A proline followed by two glycines marks one edge of this binding site on a bacterial polyketide cyclase. Beside that loop lie strands bearing nonpolar side chains and a helix with several charged ones.

Target sequence: MAPHRSSTLAVTIDRPWQEVYDFAAEPANMVQWAAGLGNGFDGTGLEWIARDPGGNPIRITFTARNPFGVLDHDVHVDGRVVHVALRVMPNGDGAEVTFLLLQENGMTEEEYQRDAAAVRKDLETLKALLEKAA

Starting minibinder, 84 residues: SKEFKENFKLAKRLLKILKKYEKKFTKKEKKIFKKLKNNVKFYKKVEKQGEYSFLGQGAEFGRVAKKILKKNSKLAEKYAGVSQ

Co-folded model of the target and the binder:
Amino acid sequence: MAPHRSSTLAVTIDRPWQEVYDFAAEPANMVQWAAGLGNGFDGTGLEWIARDPGGNPIRITFTARNPFGVLDHDVHVDGRVVHVALRVMPNGDGAEVTFLLLQENGMTEEEYQRDAAAVRKDLETLKALLEKAA
Amino acid sequence: SKEFKENFKLAKRLLKILKKYEKKFTKKEKKIFKKLKNNVKFYKKVEKQGEYSFLGQGAEFGRVAKKILKKNSKLAEKYAGVSQ
């Protein structure tokens, strides 16, 4: 199978990258910046349960804390696992947060652009929260 | 979108049809129908909010909602003799 089209979506945050990582690596904080968690989000350690608008449970498995800036997580949907590639890295005295979006599973152009826009909004929310707290 | 509106309309129609036969469903069929009930709630909230996003996976959840409609369309065909 040929590689899928991809977009590397990113935000630059004018805060120390360890501070950005520590905030974003805590699943309990994600309700503050990531869309879709407002219908319930509970868990312990690396295993969390969210709810979609219909009340259906969504299991999310997070990557353990690590020194490499990895925030990857798996979203368990309809018996499949969708891997989310999310990373934080140093950028001077600040941080760069990146999300790799792939156009896979027959995703239409409209769906792809809508998901890209939603991810950009989430990343900008994270940026605003952390820069305001400074 | 046009597809969203058509799918929501279908979900509501299937709910109305299948509710008449709910007492006759097998255990497996009751689970399939329960997912449709949740699917209607999903569509209602998405319509009010104007959009749905979940950790960048909106497209995947849309596809799951369509699979639920397909399974319930088969139930409607089985019990009521209707398709779509």
């Amino acid at each position: 199978m040929a590689p899928h089209r991809s977009s590397t979506l990113a935000v630059t945050i004018d805060r120390p990258w360890q501070e950005v990582y520590d905030f974003a690596a805590e699943p309990a904080n994600m309700v503050q910046w990531a869309a879709g968690l407002g219908n319930g989000f509970d868990g312990t350690g690396l295993e969390w349960i969210a709810r979609d608008p219909g009340g259906n449970p969504i299991r999310i498995t997070f990557t353990a804390r690590n020194p490499f800036g990895v925030l990857d997580h798996d979203v368990h949907v309809d018996g499949r696992v969708v891997h989310v590639a999310l990373r934080v890295m140093p950028n001077g005295d600040g941080a760069e947060v990146t999300f790799l979006l792939l156009q896979e599973n027959g995703m239409t152009e409209e769906e792809y652009q809508r998901d890209a826009a939603a991810v950009r909004k989430d990343l900008e929310t994270l940026k605003a929260l952390l820069e305001k707290a400074a | 979108s046009k597809e969203f509106k058509e799918n929501f309309k279908l979900a509501k129609r299937l709910l109305k049809i299948l509710k008449k036969y709910e007492k006759k469903f097998t255990k497996k069929e009751k689970k399939i129908f329960k997912k449709l009930k949740n699917n209607v709630k999903f569509y209602k909230k998405v319509e009010k909010q104007g959009e749905y996003s979940f950790l960048g996976q909106g497209a995947e959840f849309g596809r799951v909602a369509k699979k639920i409609l397909k399974k319930n369309s088969k139930l409607a065909e089985k019990y009521a003799g209707v398709s779509q």

The binder meets the site with its second helix, its third helix and the loop between them. All structures and binding effects here are computed predictions, not measurements. Each mutant is made from the baseline, the best design so far, and compared with it.

## Mutant 1: positions 57 and 64

Changing Q to H at position 57 and V to F at position 64 has a neutral predicted influence on binding. Loop residue 57 still touches target V82, and third-helix residue 64 still touches target D78. The rings find no new partners, and neither is kept.

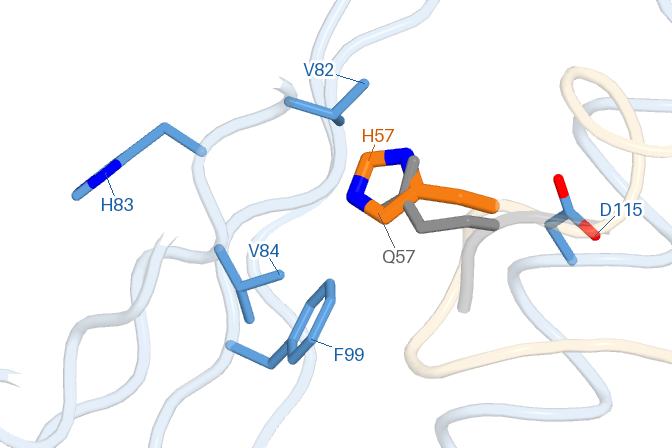
Q to H at position 57, with the old side chain gray, the new one orange, and target residues including V82 and V84 blue. These views use one predicted model apiece and draw its polar contacts as dashes; the description keeps to bonds found in a majority of the models.

## Mutant 2: position 54

Relative to the baseline, F to I at position 54 leaves the modelled association about the same. In the binder's loop, phenylalanine reaches target G36, L37, A50, I58, I60 and V75, whereas isoleucine retains only G36 and L37. The ring's extra reach seems dispensable, but the baseline stands.

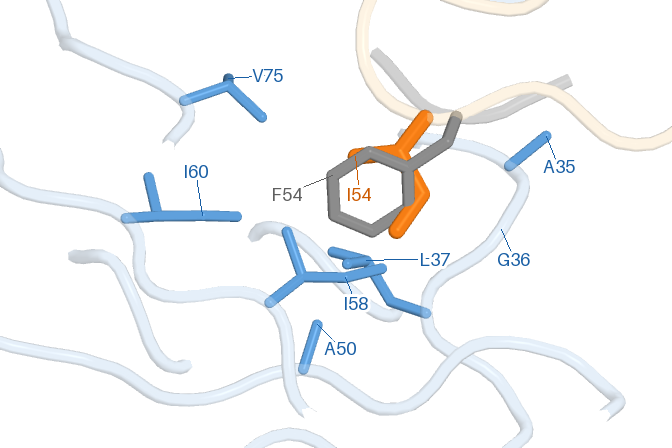
F to I at position 54, with target G36, L37, I58 and V75.

## Mutant 3: position 35

The binder carrying K to S at position 35 is predicted to far outperform the baseline. This second-helix lysine has no steady partner, while serine grazes target P53, G54 and N56. Binder N38 moves its hydrogen bond from target N56 to the G54 backbone, and binder N39 gains a backbone hydrogen bond with target P53, which binder K45 releases. A small side chain probably lets the helix settle against the glycine-rich turn. S35 is carried forward.

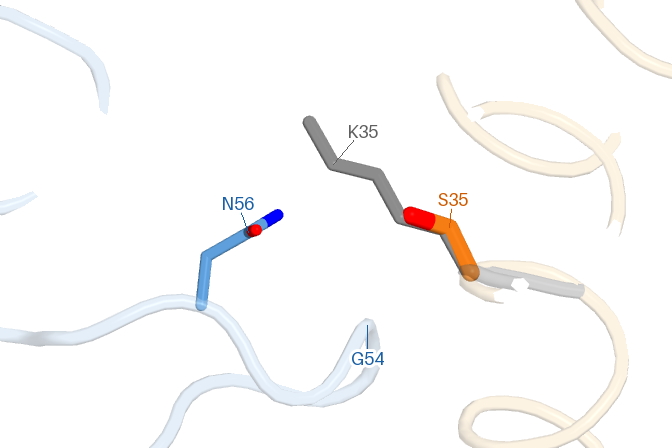
K to S at position 35 near target G54 and N56, with the old binder laid onto the new pose.

## Mutant 4: positions 57 and 60

With Q to N at position 57 and E to Y at position 60, predicted binding is on a par with the baseline. Residue 57 shifts from target V82 to V75. On the third helix, tyrosine gives up glutamate's links to target R80 and N105, but hydrogen-bonds to D52 and removes a negative charge near D78. These effects may cancel, and neither mutation is kept.

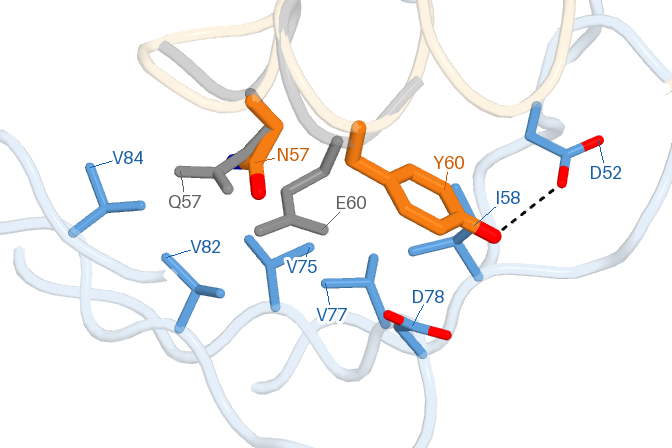
E to Y at position 60 and Q to N at position 57, with target D52, V75 and D78.

## Mutant 5: position 35

According to the model, S to V at position 35 greatly decreases binding. Valine loses serine's light contact with the target's proline loop, and binder N38, N39 and K45 revert to their starting arrangement. Even this modest, branched side chain appears too bulky for the close approach.

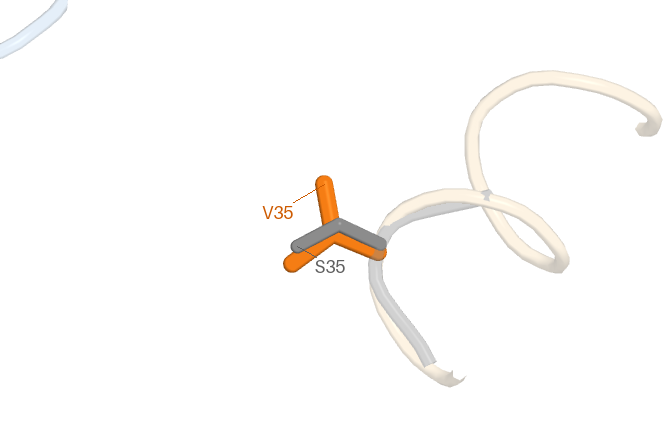
S to V at position 35, with the old binder laid onto the new pose and no target residue close enough to draw.

## Mutant 6: position 49

Carrying Q to L at position 49, the binder forms a predicted interaction that matches the baseline's. Either residue, at the end of the second helix, only brushes target K121, so polarity seems to matter little here. Glutamine stays.

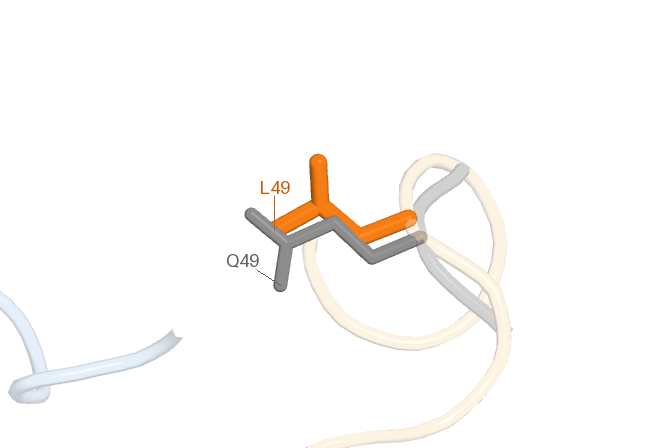
Q to L at position 49, with no target residue near enough to draw.

## Mutant 7: positions 51 and 54

Changing E to S at position 51 and F to I at position 54 is neutral for computed binding. Glutamate in the binder's loop rests against target R114 and A118, while serine makes only glancing contacts. Isoleucine loses target A50, keeps G36 and L37, and adds a backbone hydrogen bond with A35. The baseline is unchanged.

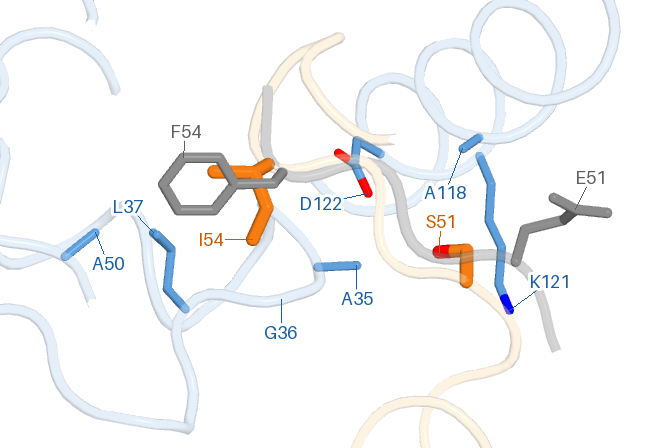
F to I at position 54 and E to S at position 51, with target A35, L37 and A118.

## Mutant 8: positions 54 and 57

Relative to the baseline, F to I at position 54 with Q to N at position 57 strengthens the predicted association. Residue 54 exchanges target A50 for I58 and V75, and residue 57 now touches V75 as well as V82. Nearby, binder L55 gains target V84 and V119, and binder Y52 hydrogen-bonds to the target G38 backbone, although binder E60 loses its salt bridge.

The two smaller side chains may seat the loop more snugly on the nonpolar strands. Neither helps in its earlier settings, so the credit belongs to the pair, and both are carried forward alongside S35.

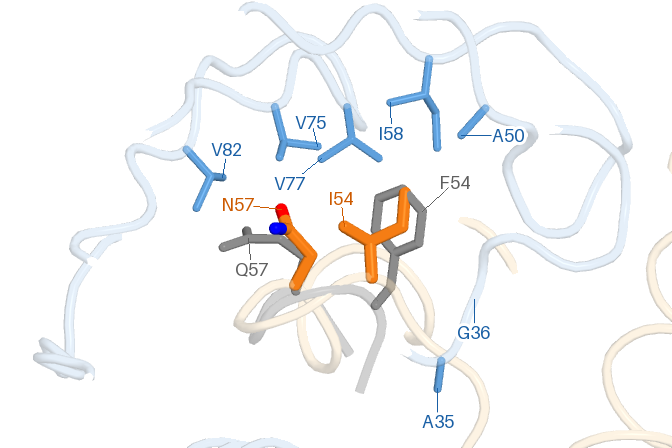
F to I at position 54 and Q to N at position 57, with target I58, V75 and V82.

## Mutant 9: position 54

The binder with I to Q at position 54 underperforms the new baseline in predicted binding. Glutamine hydrogen-bonds to the target G36 backbone but loses isoleucine's contacts with I58 and V75. A polar amide is apparently a poor exchange for that nonpolar packing.

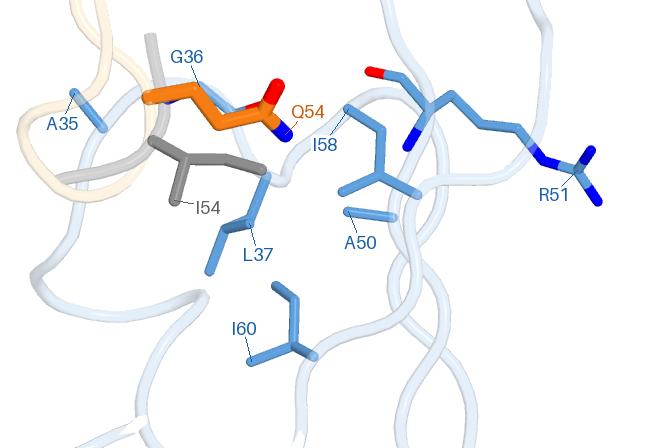
I to Q at position 54, with target G36, L37 and I58.

## Mutant 10: positions 53 and 57

The form with S to H at position 53 and N to I at position 57 is expected to bind far worse than the baseline. Serine skims target A35 and G36, whereas histidine leans on A118. Residue 57 loses target V75, and binder I54 and L55 also shed contacts. The loop may be unseated, though neither mutation can be blamed alone.

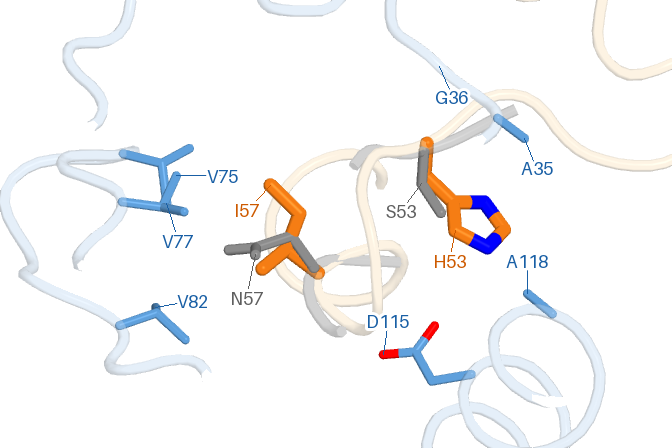
N to I at position 57 and S to H at position 53, with target V75, V82 and A118.

## Mutant 11: position 61

In the model, F to L at position 61 sharply decreases binding. From the third helix, phenylalanine spans target D52, P53, I58 and V77, but leucine reaches only the last two. The pose shifts, and binder N38 and N39 lose their hydrogen bonds to the target backbone. Aromatic rings sit well against proline, and this one probably holds the binder in register.

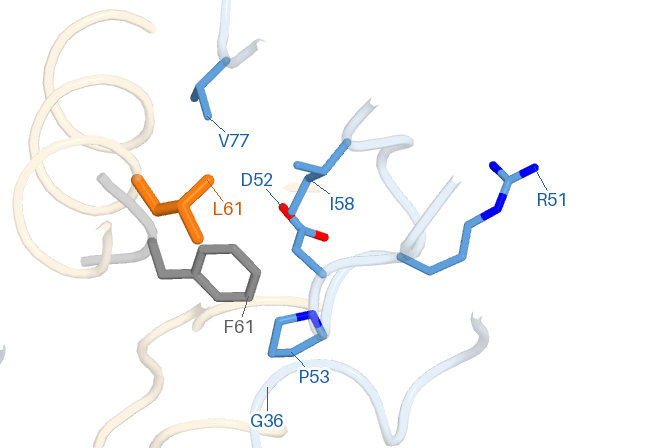
F to L at position 61, with target D52, P53, I58 and V77.

## Mutant 12: position 42

Carrying F to Q at position 42, the binder forms a far weaker predicted interaction than the baseline. This second-helix residue leaves target P53 and hydrogen-bonds to target N39 instead. The polar contact seemingly cannot replace a ring against the proline.

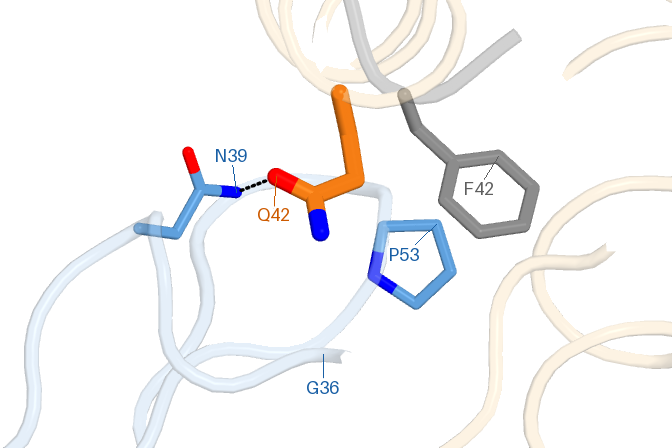
F to Q at position 42, with target G36, N39 and P53.

## Mutant 13: position 35

Changing S to G at position 35 disfavors predicted binding. Serine now rests against target G54, while glycine only grazes P53 and G54. Smallest is therefore not best: removing the side chain may sacrifice useful contact or loosen the helix.

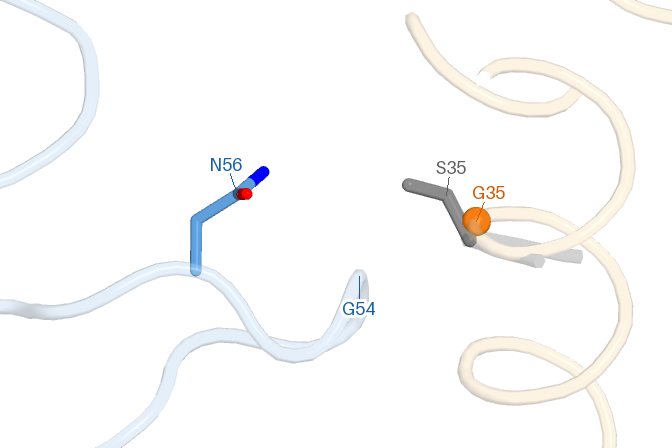
S to G at position 35, with target G54 and N56.

## Mutant 14: positions 51 and 53

Relative to the baseline, E to D at position 51 with S to D at position 53 greatly weakens the modelled association. Residue 51 loses target A118, and residue 53, formerly near target A35 and G36, puts a negative charge close to D115 and D122. Repulsion is a plausible cause, although the two mutations are not separated.

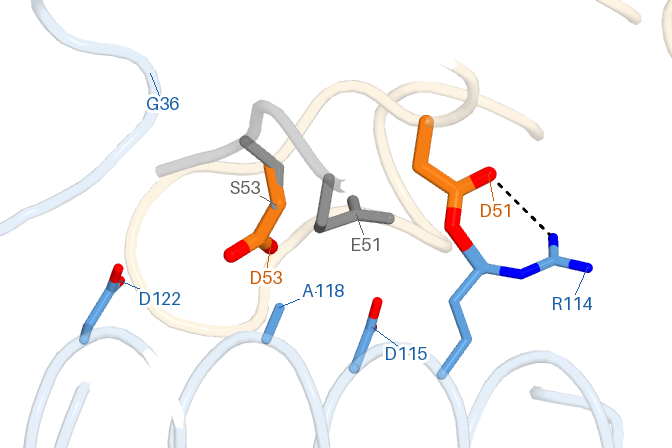
S to D at position 53 and E to D at position 51, with target R114, D115 and D122.

## Mutant 15: position 42

The binder carrying F to M at position 42 falls far short of the baseline in computed binding. Methionine still touches target P53 and adds target N39, so its own contacts do not explain the drop. Binder Q49, E51 and Y52 do lose interactions. Together with the glutamine result, this suggests a need for the flat, rigid ring.

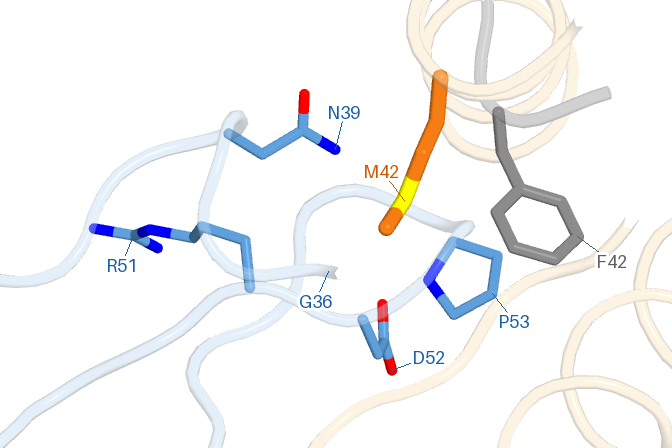
F to M at position 42, with target N39, D52 and P53.

## Mutant 16: position 54

The form with I to Y at position 54 is predicted to bind worse than the baseline. Tyrosine makes a backbone hydrogen bond with target A35 but loses the packing against G36, L37, I58 and V75. Since phenylalanine is tolerated in earlier baselines, the hydroxyl may be the difficulty, or the reseated loop may no longer suit a ring.

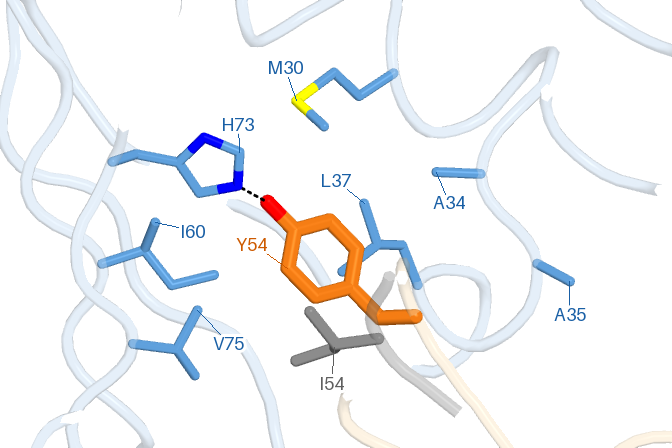
I to Y at position 54, with target A35, L37, H73 and V75.

## Mutant 17: positions 51 and 57

According to the model, E to F at position 51 with N to F at position 57 greatly decreases binding. Residue 51 moves from target A118 to R114. The ring at 57 adds target V77, while binder E60 loses target V77 and V82 and binder L55 loses target V84. That ring may crowd out its neighbours, but either mutation could be responsible.

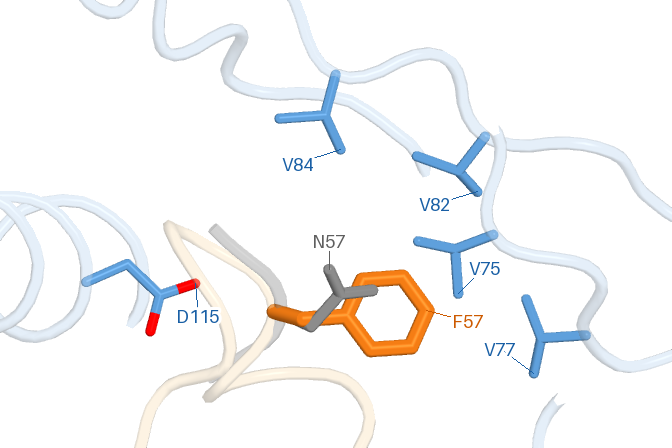
N to F at position 57, with target V75, V77, V82 and V84.

## Mutant 18: position 53

Carrying S to W at position 53, the binder forms a much weaker computed interaction than the baseline. Like serine, tryptophan skims target A35 and G36, and it only brushes R114 and A118. Binder Y52, I54 and L55 all lose interactions, suggesting that bulk here disturbs the whole loop.

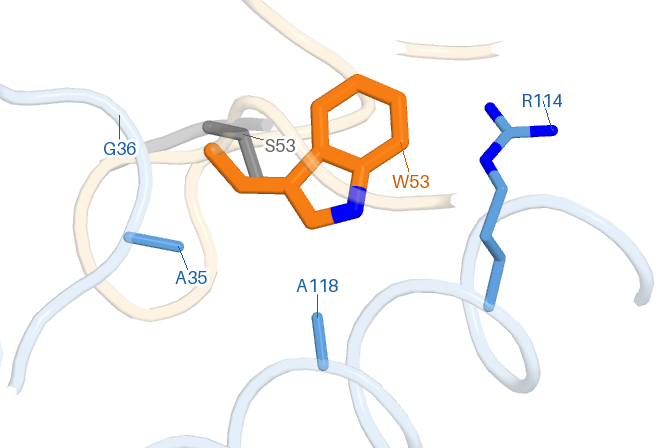
S to W at position 53, with target A35, G36, R114 and A118.

## Mutant 19: positions 55 and 59

Changing L to N at position 55 and A to Y at position 59 disfavors predicted binding. The loop leucine nestles among target W33, V84, F99, V119 and D122. Of these, asparagine keeps only V84, while hydrogen-bonding to target H73. Tyrosine retains alanine's contacts at the start of the third helix and adds target G106. Losing leucine's largely nonpolar packing is the likelier cause, though it is not tested alone.

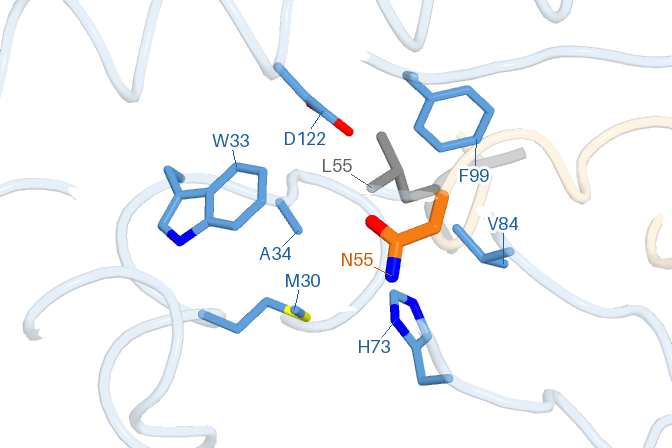
L to N at position 55, with target W33, H73, V84 and F99.

## The best design

The best design is mutant 8, which combines K to S at position 35, F to I at position 54 and Q to N at position 57. It is predicted to bind far better than the start, with a confidently modelled interface.

Final sequence: SKEFKENFKLAKRLLKILKKYEKKFTKKEKKIFKSLKNNVKFYKKVEKQGEYSILGNGAEFGRVAKKILKKNSKLAEKYAGVSQ

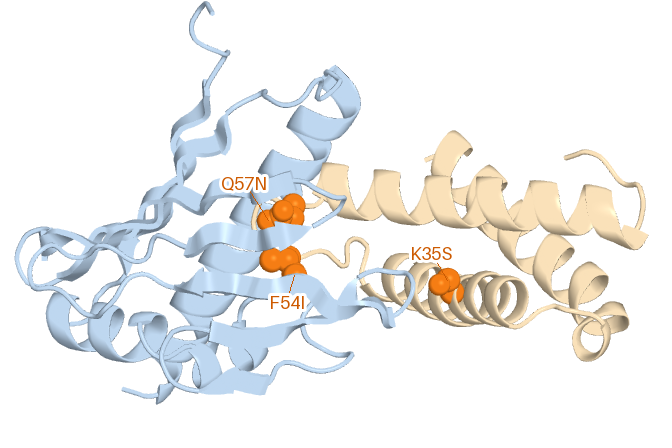
The final complex, with the target pale blue, the binder pale orange and side chains that differ from the start as orange spheres.

## What this target wants

Around target P53, the predictions favor phenylalanine at binder positions 42 and 61. They prefer serine at 35 to lysine, valine or glycine, with binder N38 and N39 hydrogen-bonding to the backbone of the target's proline loop.

Against the target's nonpolar strands, they favor isoleucine at binder position 54 paired with a compact asparagine at 57, and probably leucine at 55. Binder G58 and A59 add backbone hydrogen bonds to target D115.

They disfavor polar groups at binder position 54, bulk at 53, and the non-aromatic replacements tried at 42 and 61. Less certainly, since the evidence comes from double mutants, they argue against larger nonpolar residues at 57 and a negative charge at 53, beside target D115 and D122.